The target is a YokE-like PH domain-containing protein from an Acidobacteriota bacterium.

Target sequence: MKAKALLGEFREAEFIGQVAGLRSTYYILRTDKHFILITQSGPLAGNFNLVTRRAVESVQRRFGGKKGLTSAEILKRSSAVKERFDVLRILYVLEAMKQATKRIAKPPARGFVFDLKKRR

Starting antibody Fv, numbered sequentially within each chain: VH: QVQLQQSGAELVKPGASVKISCKASGYTFTRDYFNWVKQRPGKGLEWIGQIGLANGSTNYNGKFKGKATLTADKSSSTAYMQFSSLTSEDSAVYFCARNAANPNSIFAYWGQGTTLTVSS VL: DIQMTQTTSSLSASLGDRVSISCRASQDIFLFFNWYQQKPDGTVKLLIHYTKVLQSGVPSRFSGSGFGTDYSLTITNLEQEDIATYFCQQPKSGSLTFGAGTKLEIK

Predicted starting complex, target first:
């Protein structure tokens, strides 16, 4: 079901950009219903993850125009997202789409801080 | 631009050993991996193995375990591949290759190749 | 080991043509799939990684598609510099297996 159901959708995937994570590069493709994030955590250790287009739109709608956001803050205030890593993936997608920018957090904070652009 | 310079052609007799080098123009990646690839005349490409410059970690294609030994010198940014007990089947062009912006297994940069001829 | 099969060993086309080169994996490799170009002088470069991501400096007339086991490289508006052998590769696991290559010649 999962791989077979996605087969046709993934054949039509469009590469939309790449973004730098803390330890690796994420390559981002867009499909009809999903975004695919491809990365490798080490030699011979490739992986991909999915986020729905709906979840990305929900985060953009709710947090668009806000600055200084962390993934933890968005997770706490979003019902559409189940885990902090899903929020981070959504934010990488928004960055690839030029709808967010990021910077390294200043100590004592860690990770990335995101500024989201207003929805058009 | 990254450049990989390989040692020159080798002509050796069956049963001998040989050591081929690959020097990178220095860069700052701490997780650089050097990959080695074999190409026999009129045949495709075979991955031999890889070595991490910073940690010396190796991964070998099982076909080449015991045949090839990979080493690296961090201070000179040079990777080495040593063969032992050479036969005519080892006559080939040998390439080194390394990753670009991500230390994973993508072979973005290739050396010029080293021709090895094993002849009686 | 995952085998990579390029059933077409050579292909002839004219300048300006559109061509496609196919590669099949013996099992699902999803999007973990690369294309390489080897020029007649022996030099090798990466063209496409992760099925669809063009390497920096590669002309946009090159494109990739596929998922699962079936993959293709498409070259439009063929130019003289495109004379080369094209290799597919799975970077997913094990032996990082390459296809046998497809030689492209221009009439």
């Amino acid at each position: 079901m999962k791989a077979k159901a996605l087969l046709g959708e993934f054949r039509e995937a469009e590469f939309i950009g790449q973004v730098a994570g803390l330890r690796s590069t994420y390559y981002i493709l867009r499909t009809d219903k999903h975004f695919i994030l491809i990365t490798q955590s080490g030699p011979l250790a490739g992986n991909f993850n999915l986020v729905t287009r709906r979840a990305v739109e929900s985060v953009q709608r709710r947090f668009g125009g806000k600055k200084g956001l962390t993934s933890a803050e968005i997770l706490k205030r979003s019902s559409a997202v189940k885990e902090r890593f899903d929020v981070l993936r959504i934010l990488y997608v928004l960055e690839a789409m030029k709808q967010a920018t990021k910077r390294i957090a200043k100590p004592p904070a860690r990770g990335f801080v995101f500024d989201l652009k207003k929805r058009r | 631009q990254v450049q990989l310079q390989q040692s020159g052609a080798e002509l050796v007799k069956p049963g001998a050993s040989v050591k081929i080098s690959c020097k990178a123009s220095g860069y700052t990646f701490t997780r650089d991996y050097f990959n080695w690839v074999k190409q026999r005349p009129g045949k495709g490409l075979e991955w031999i193995g890889q070595i991490g410059l910073a940690n010396g970690s190796t991964n070998y294609n099982g076909k080449f375990k015991g045949k090839a030994t990979l080493t690296a010198d961090k201070s000179s940014s040079t990777a080495y591949m040593q063969f032992s007990s050479l036969t005519s089947e080892d006559s080939a062009v040998y390439f080194c290759a390394r990753n670009a912006a991500n230390p994973n297994s993508i072979f973005a940069y290739w050396g010029q190749g080293t021709t090895l001829t094993v002849s009686s | 080991d995952i085998q990579m099969t390029q059933t077409t060993s050579s292909l002839s086309a004219s300048l300006g043509d559109r061509v496609s080169i196919s590669c099949r994996a013996s099992q699902d490799i999803f999007l973990f799939f690369n294309w390489y170009q080897q020029k007649p002088d022996g030099t090798v470069k990466l063209l496409i990684h992760y099925t669809k991501v063009l390497q920096s400096g590669v002309p946009s007339r090159f494109s990739g598609s596929g998922f699962g086991t079936d993959y293709s490289l498409t070259i439009t508006n063929l130019e003289q510099e495109d004379i080369a052998t094209y290799f597919c590769q799975q970077p997913k696991s094990g032996s990082l297996t390459f296809g046998a290559g497809t030689k492209l010649e221009i009439k």

All structures and binding effects are computed predictions, not experimental measurements.

Trial 1 tests VH P103D, at a CDR-H3 proline with no steady target contact. With the starting design as the baseline, the mutation raises predicted affinity and is kept. VH Asp103 packs against and hydrogen-bonds to the target's Tyr27, although VL Tyr50 loses its bond to the target's Gln40. The gain probably reflects a polar partner for Tyr27 that proline cannot supply.

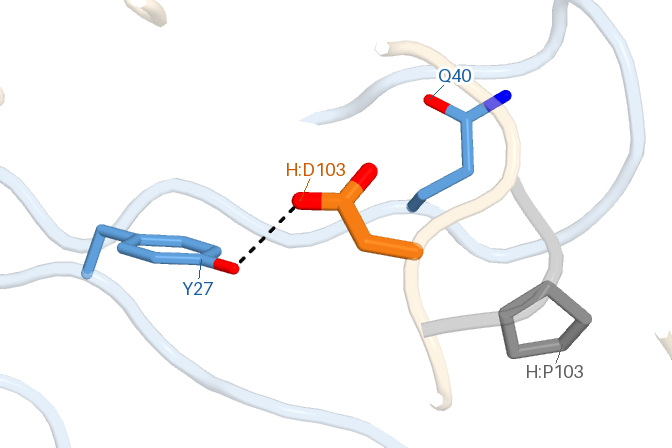
VH P103D near target Tyr27 and Gln40, with the old binder overlaid on the new pose, the old side chain gray, the new one orange and target residues blue. Each close-up shows one of several predicted models, with close polar atoms joined by dashes; the description keeps to bonds found in a majority of the models.

Trial 2 tests VL V53I in CDR-L2, where valine packs against target Phe15 and Tyr27. Relative to the best design so far, the variant is predicted to bind about the same and is not kept. Isoleucine touches the same rings, and its extra carbon brings no evident benefit.

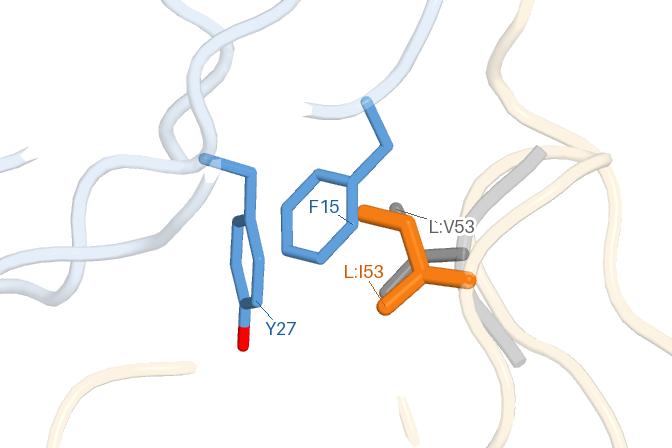
VL V53I with target Phe15 and Tyr27.

Trial 3 replaces the same valine through VL V53M. The variant is predicted to bind worse. Methionine still meets target Phe15 and Tyr27, so the contacts do not explain the loss, though a flexible, unbranched chain may fit less snugly.

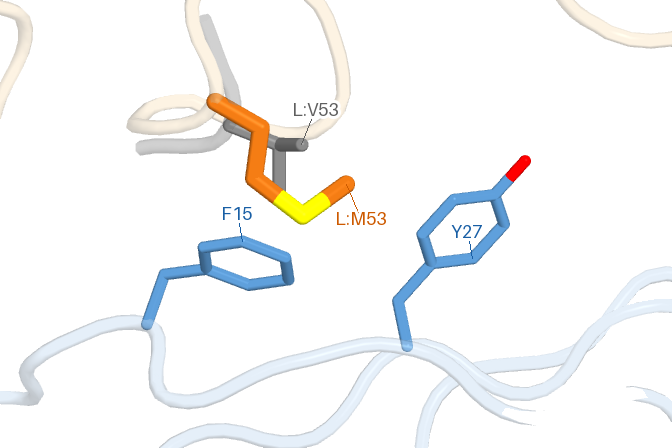
VL V53M with target Phe15 and Tyr27.

Trial 4 tests VH N104R, at a CDR-H3 asparagine resting on target Pro43. The modelled interaction roughly matches that of the best design so far, which is retained. Arginine also rests on Pro43 and gains no apparent partner for its charge.

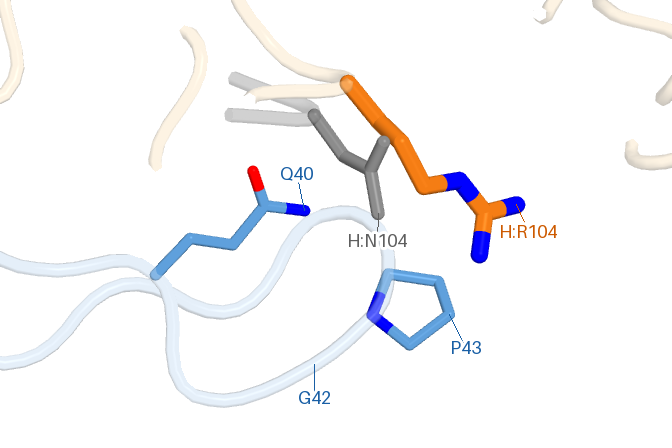
VH N104R with target Gln40, Gly42 and Pro43.

Trial 5 combines VH S105T + VL V53W. The serine touches target Gln40, and the valine touches Phe15 and Tyr27. When the pair is modelled, the complex is greatly destabilized and has no reliable binding geometry. Tryptophan may be too bulky here, but neither mutation is isolated.

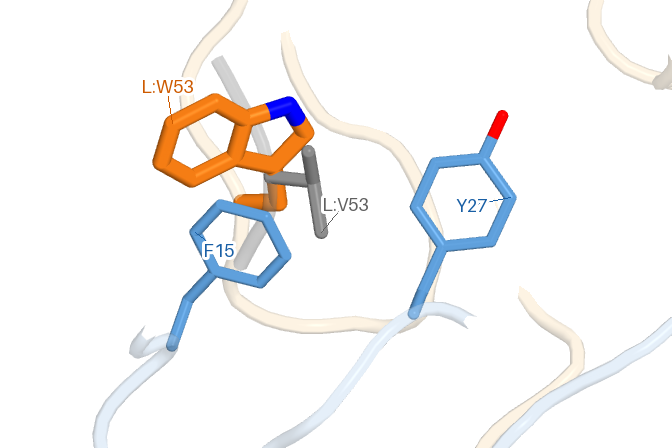
VL V53W with target Phe15 and Tyr27.

Trial 6 combines VL K52F + P91A. The CDR-L2 lysine hydrogen-bonds to the target backbone at Arg11 and Ala13 and packs against Ala13 and Leu29, while the CDR-L3 proline only grazes Leu44. Next to the best design so far, the variant is predicted to bind far worse, and its placement is uncertain. Phenylalanine cannot donate the lysine's hydrogen bonds, though P91A may also contribute.

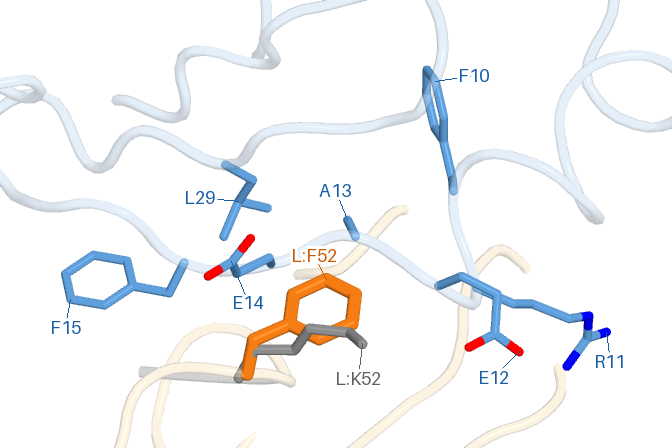
VL K52F with target residues Phe10 through Phe15 and Leu29.

Trial 7 pairs VH N104L + VL V53M, whose original residues touch target Pro43 and the Phe15 and Tyr27 rings, respectively. The pair lowers predicted affinity. Leucine extends its packing to target Gln40 and Gly42 and methionine keeps both rings, but VL Lys52 loses its packing on Ala13 and Leu29. V53M is unfavorable alone and may account for the decline.

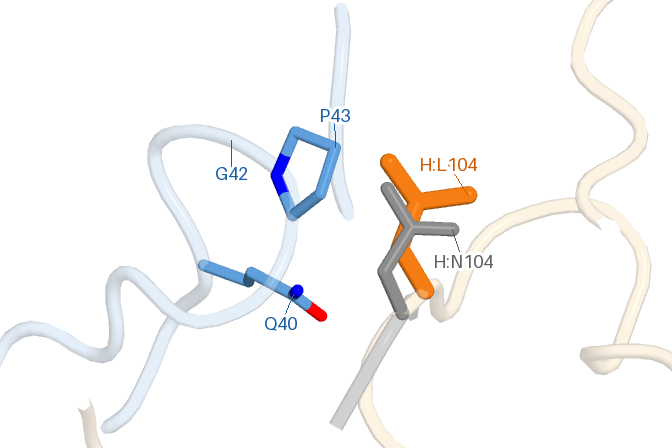
VH N104L with target Gln40, Gly42 and Pro43.

Trial 8 tests VL K52A, at the lysine bonded to the backbone of target Arg11 and Ala13. The variant is predicted to bind worse than the best design so far. Alanine only brushes the target, and a new salt bridge between VL Asp70 and target Arg11 apparently fails to offset the lost bonds.

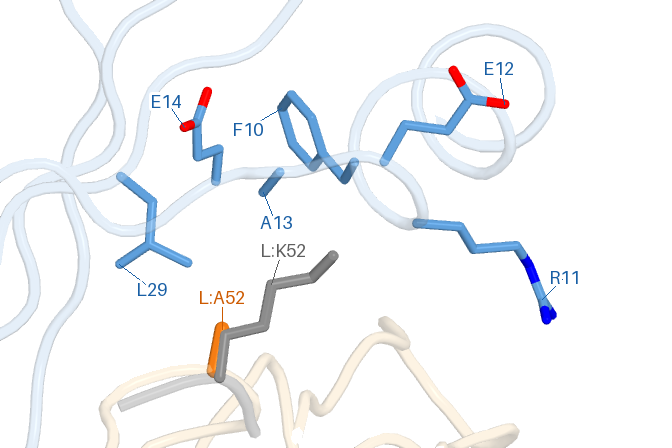
VL K52A with target residues Phe10 through Glu14 and Leu29.

Trial 9 combines VH Y33L + VL L31V. The CDR-H1 tyrosine touches target Pro43, and the CDR-L1 leucine touches Ile36 and Ile38. The variant is expected to bind worse. VH Leu33 makes no lasting contact, and VL Val31 shifts to target Phe10 and Phe48. Either smaller side chain could leave the interface less well filled.

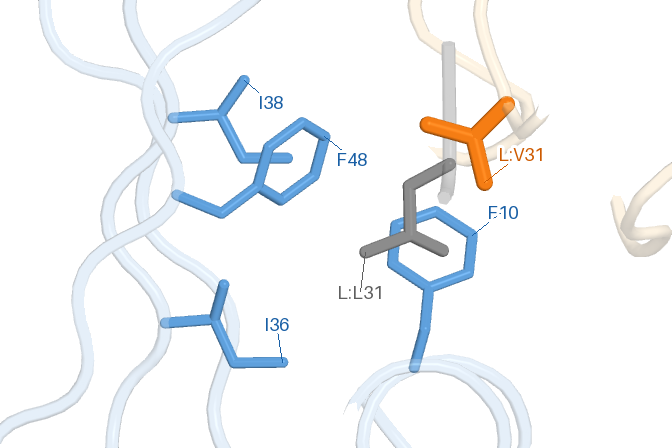
VL L31V with target Phe10, Ile36, Ile38 and Phe48.

Trial 10 tests VL K52H, again at the lysine that bonds to the target backbone. The computed interaction is about as strong as that of the best design so far, and lysine stays. Histidine retains the bond to target Ala13 and packs against Glu12, Ala13 and Leu29. Together with the alanine result, this suggests that a hydrogen-bond donor matters more here than a full charge.

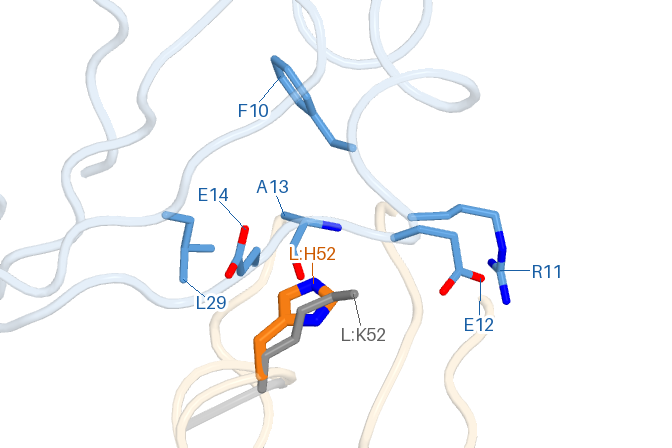
VL K52H with target residues Phe10 through Glu14 and Leu29.

Trial 11 combines VH N102G + N104D, at CDR-H3 asparagines touching target Ser24 and Pro43, respectively. The modelled complex is stabilized, and both mutations are kept. VH Gly102 and Ala101 form backbone hydrogen bonds to target Thr25, while VH Asp104 stays on Pro43. Glycine may let the loop approach the target strand, but the individual contributions are unresolved.

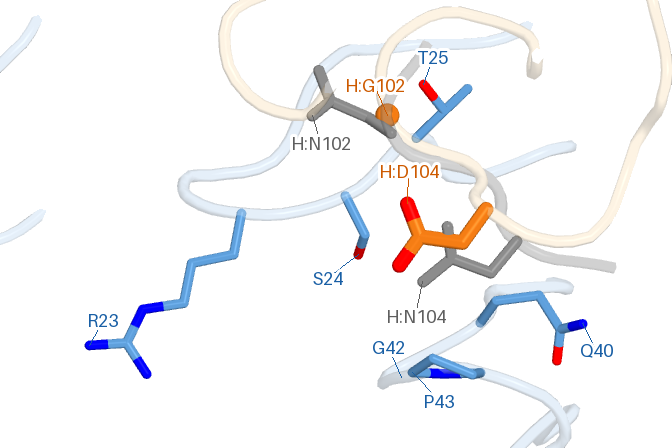
VH N102G + N104D with target Arg23, Ser24, Thr25, Gln40, Gly42 and Pro43.

Trial 12 applies VL V53I to this design, replacing the valine against target Phe15 and Tyr27. Next to the best design so far, the variant is predicted to bind better and is kept. Isoleucine touches the same rings, while VH Trp47, Gln50 and Asn59 gain contact with target Leu44. The contrast with trial 2 may reflect a slightly different seating with the altered CDR-H3; local contacts do not explain it.

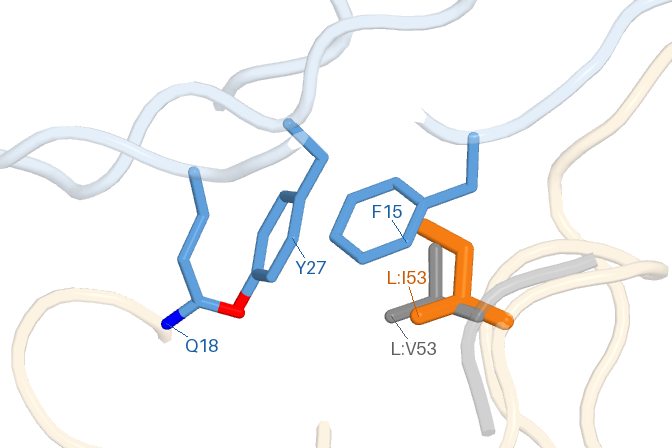
VL V53I with target Phe15, Gln18 and Tyr27.

Trial 13 tests VL T51V, at a CDR-L2 threonine without a persistent target contact. The mutation greatly raises predicted affinity and is kept. Valine packs against Phe10 on a target helix, and VL Tyr50 regains its bond to Gln40, although VH Asp104 loses its bonds there. Exchanging a hydroxyl for a methyl probably suits the nonpolar ring without adding bulk.

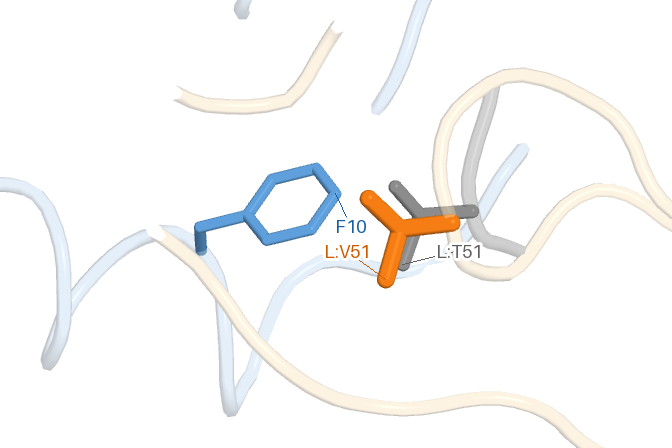
VL T51V with target Phe10.

Trial 14 tests VH G102P, at the glycine whose backbone pairs with target Thr25. Relative to the best design so far, predicted binding is far worse. Proline only skims the target, and the bonds from VH Ala101 to Thr25 and VH Asp103 to Tyr27 also disappear. Its rigid ring and missing amide hydrogen probably prevent the backbone pairing.

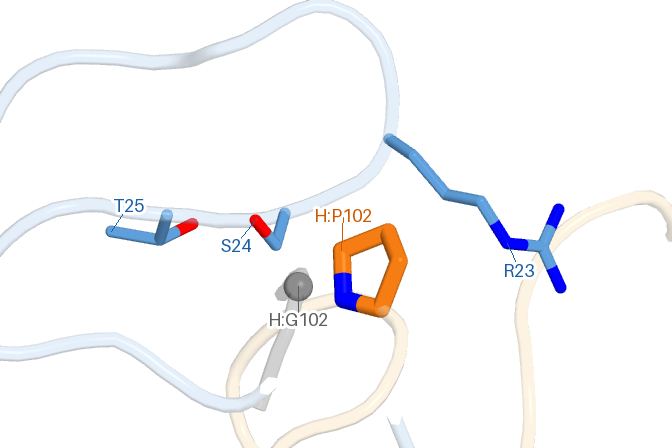
VH G102P with target Arg23, Ser24 and Thr25.

Trial 15 replaces that Thr25-bonded glycine through VH G102T. The variant is predicted to bind far worse. Threonine keeps a backbone bond to target Thr25, but VH Ala101 loses its own, and VH Trp47 and Gln50 leave Leu44. The loop probably needs glycine's small size or conformational freedom.

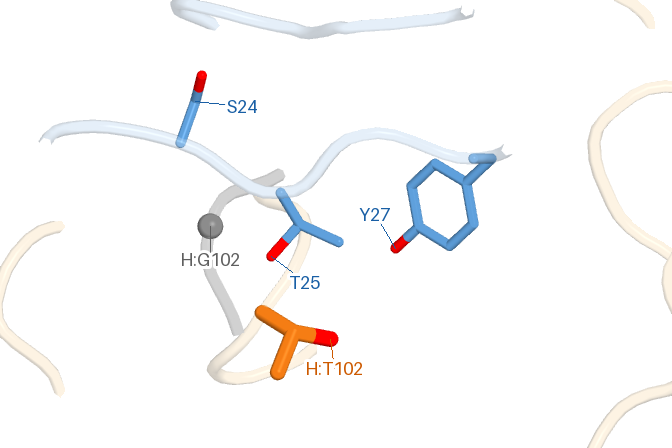
VH G102T with target Ser24, Thr25 and Tyr27.

Trial 16 combines VH D103S + VL V51T. The aspartate now hydrogen-bonds to target Tyr27 and Gln40, and the valine packs against Phe10. The modelled interaction is much weaker than that of the best design so far. Serine scarcely reaches Gln40, threonine leaves Phe10, and VH Gly102 loses its bond to Thr25. Reversing trial 13 probably explains some of the loss, leaving the serine's share uncertain.

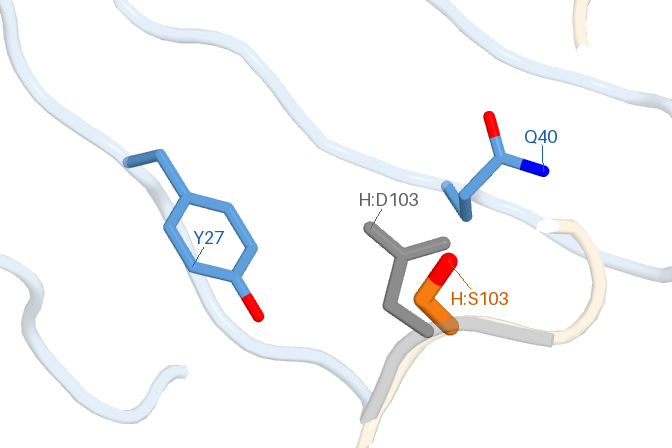
VH D103S with target Tyr27 and Gln40.

Trial 17 tests VL F32H, at a CDR-L1 phenylalanine lying against target Gly46, Asn47 and Phe48. The modelled complex is greatly destabilized, with no dependable arrangement of the partners. A smaller, more polar ring may cover this strand poorly.

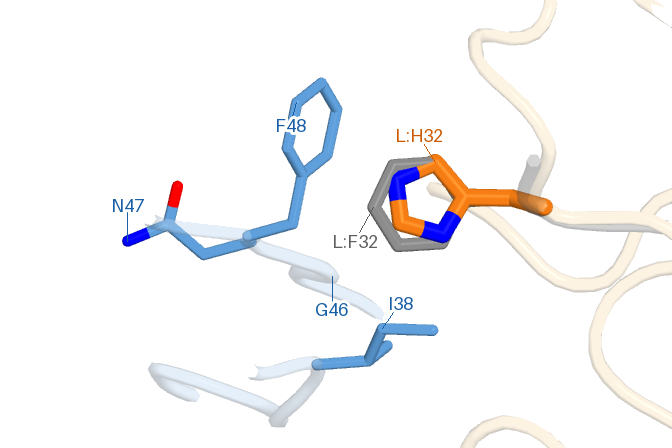
VL F32H, overlaid on the earlier design's pose, with target Ile38, Gly46, Asn47 and Phe48.

The best design overall comes from trial 13 and carries VH N102G + P103D + N104D and VL T51V + V53I. It is predicted to bind far better than the start, with a confidently modelled interface.

Final sequence: VH: QVQLQQSGAELVKPGASVKISCKASGYTFTRDYFNWVKQRPGKGLEWIGQIGLANGSTNYNGKFKGKATLTADKSSSTAYMQFSSLTSEDSAVYFCARNAAGDDSIFAYWGQGTTLTVSS VL: DIQMTQTTSSLSASLGDRVSISCRASQDIFLFFNWYQQKPDGTVKLLIHYVKILQSGVPSRFSGSGFGTDYSLTITNLEQEDIATYFCQQPKSGSLTFGAGTKLEIK

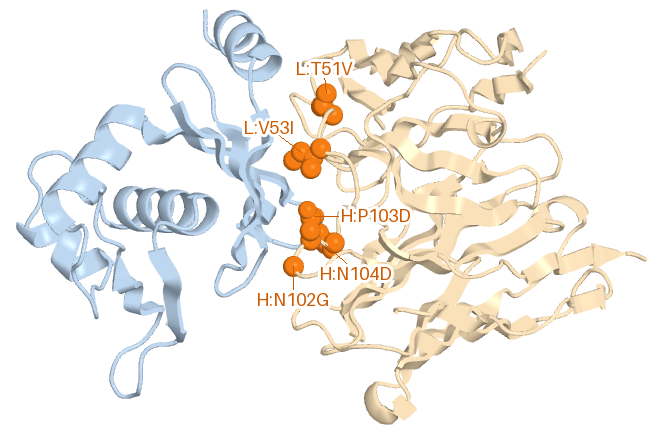
The final complex, with the target pale blue, the binder pale orange and side chains that differ from the start as orange spheres.

The predictions favor close nonpolar packing from VL. Val51 suits target Phe10, Ile53 suits Phe15 and Tyr27, and Phe32 covers Gly46 through Phe48. VL Phe30, Leu31, Tyr50 and Phe67 extend this packing across the target's helix and strands. VL position 52 appears to need a donor for the target backbone near Ala13, either lysine or histidine.

From VH, the predictions favor Gly102 for backbone pairing with target Thr25 and Asp103 for hydrogen bonds to Tyr27 and Gln40. VH Asp104 sits against the Pro43 and Leu44 loop, though its own benefit is not isolated. The models disfavor proline or threonine at VH 102, and in VL, histidine at 32, threonine at 51, alanine at 52 and methionine at 53. Large aromatics at VL 52 and 53 are also suspect, but appear only in paired mutations.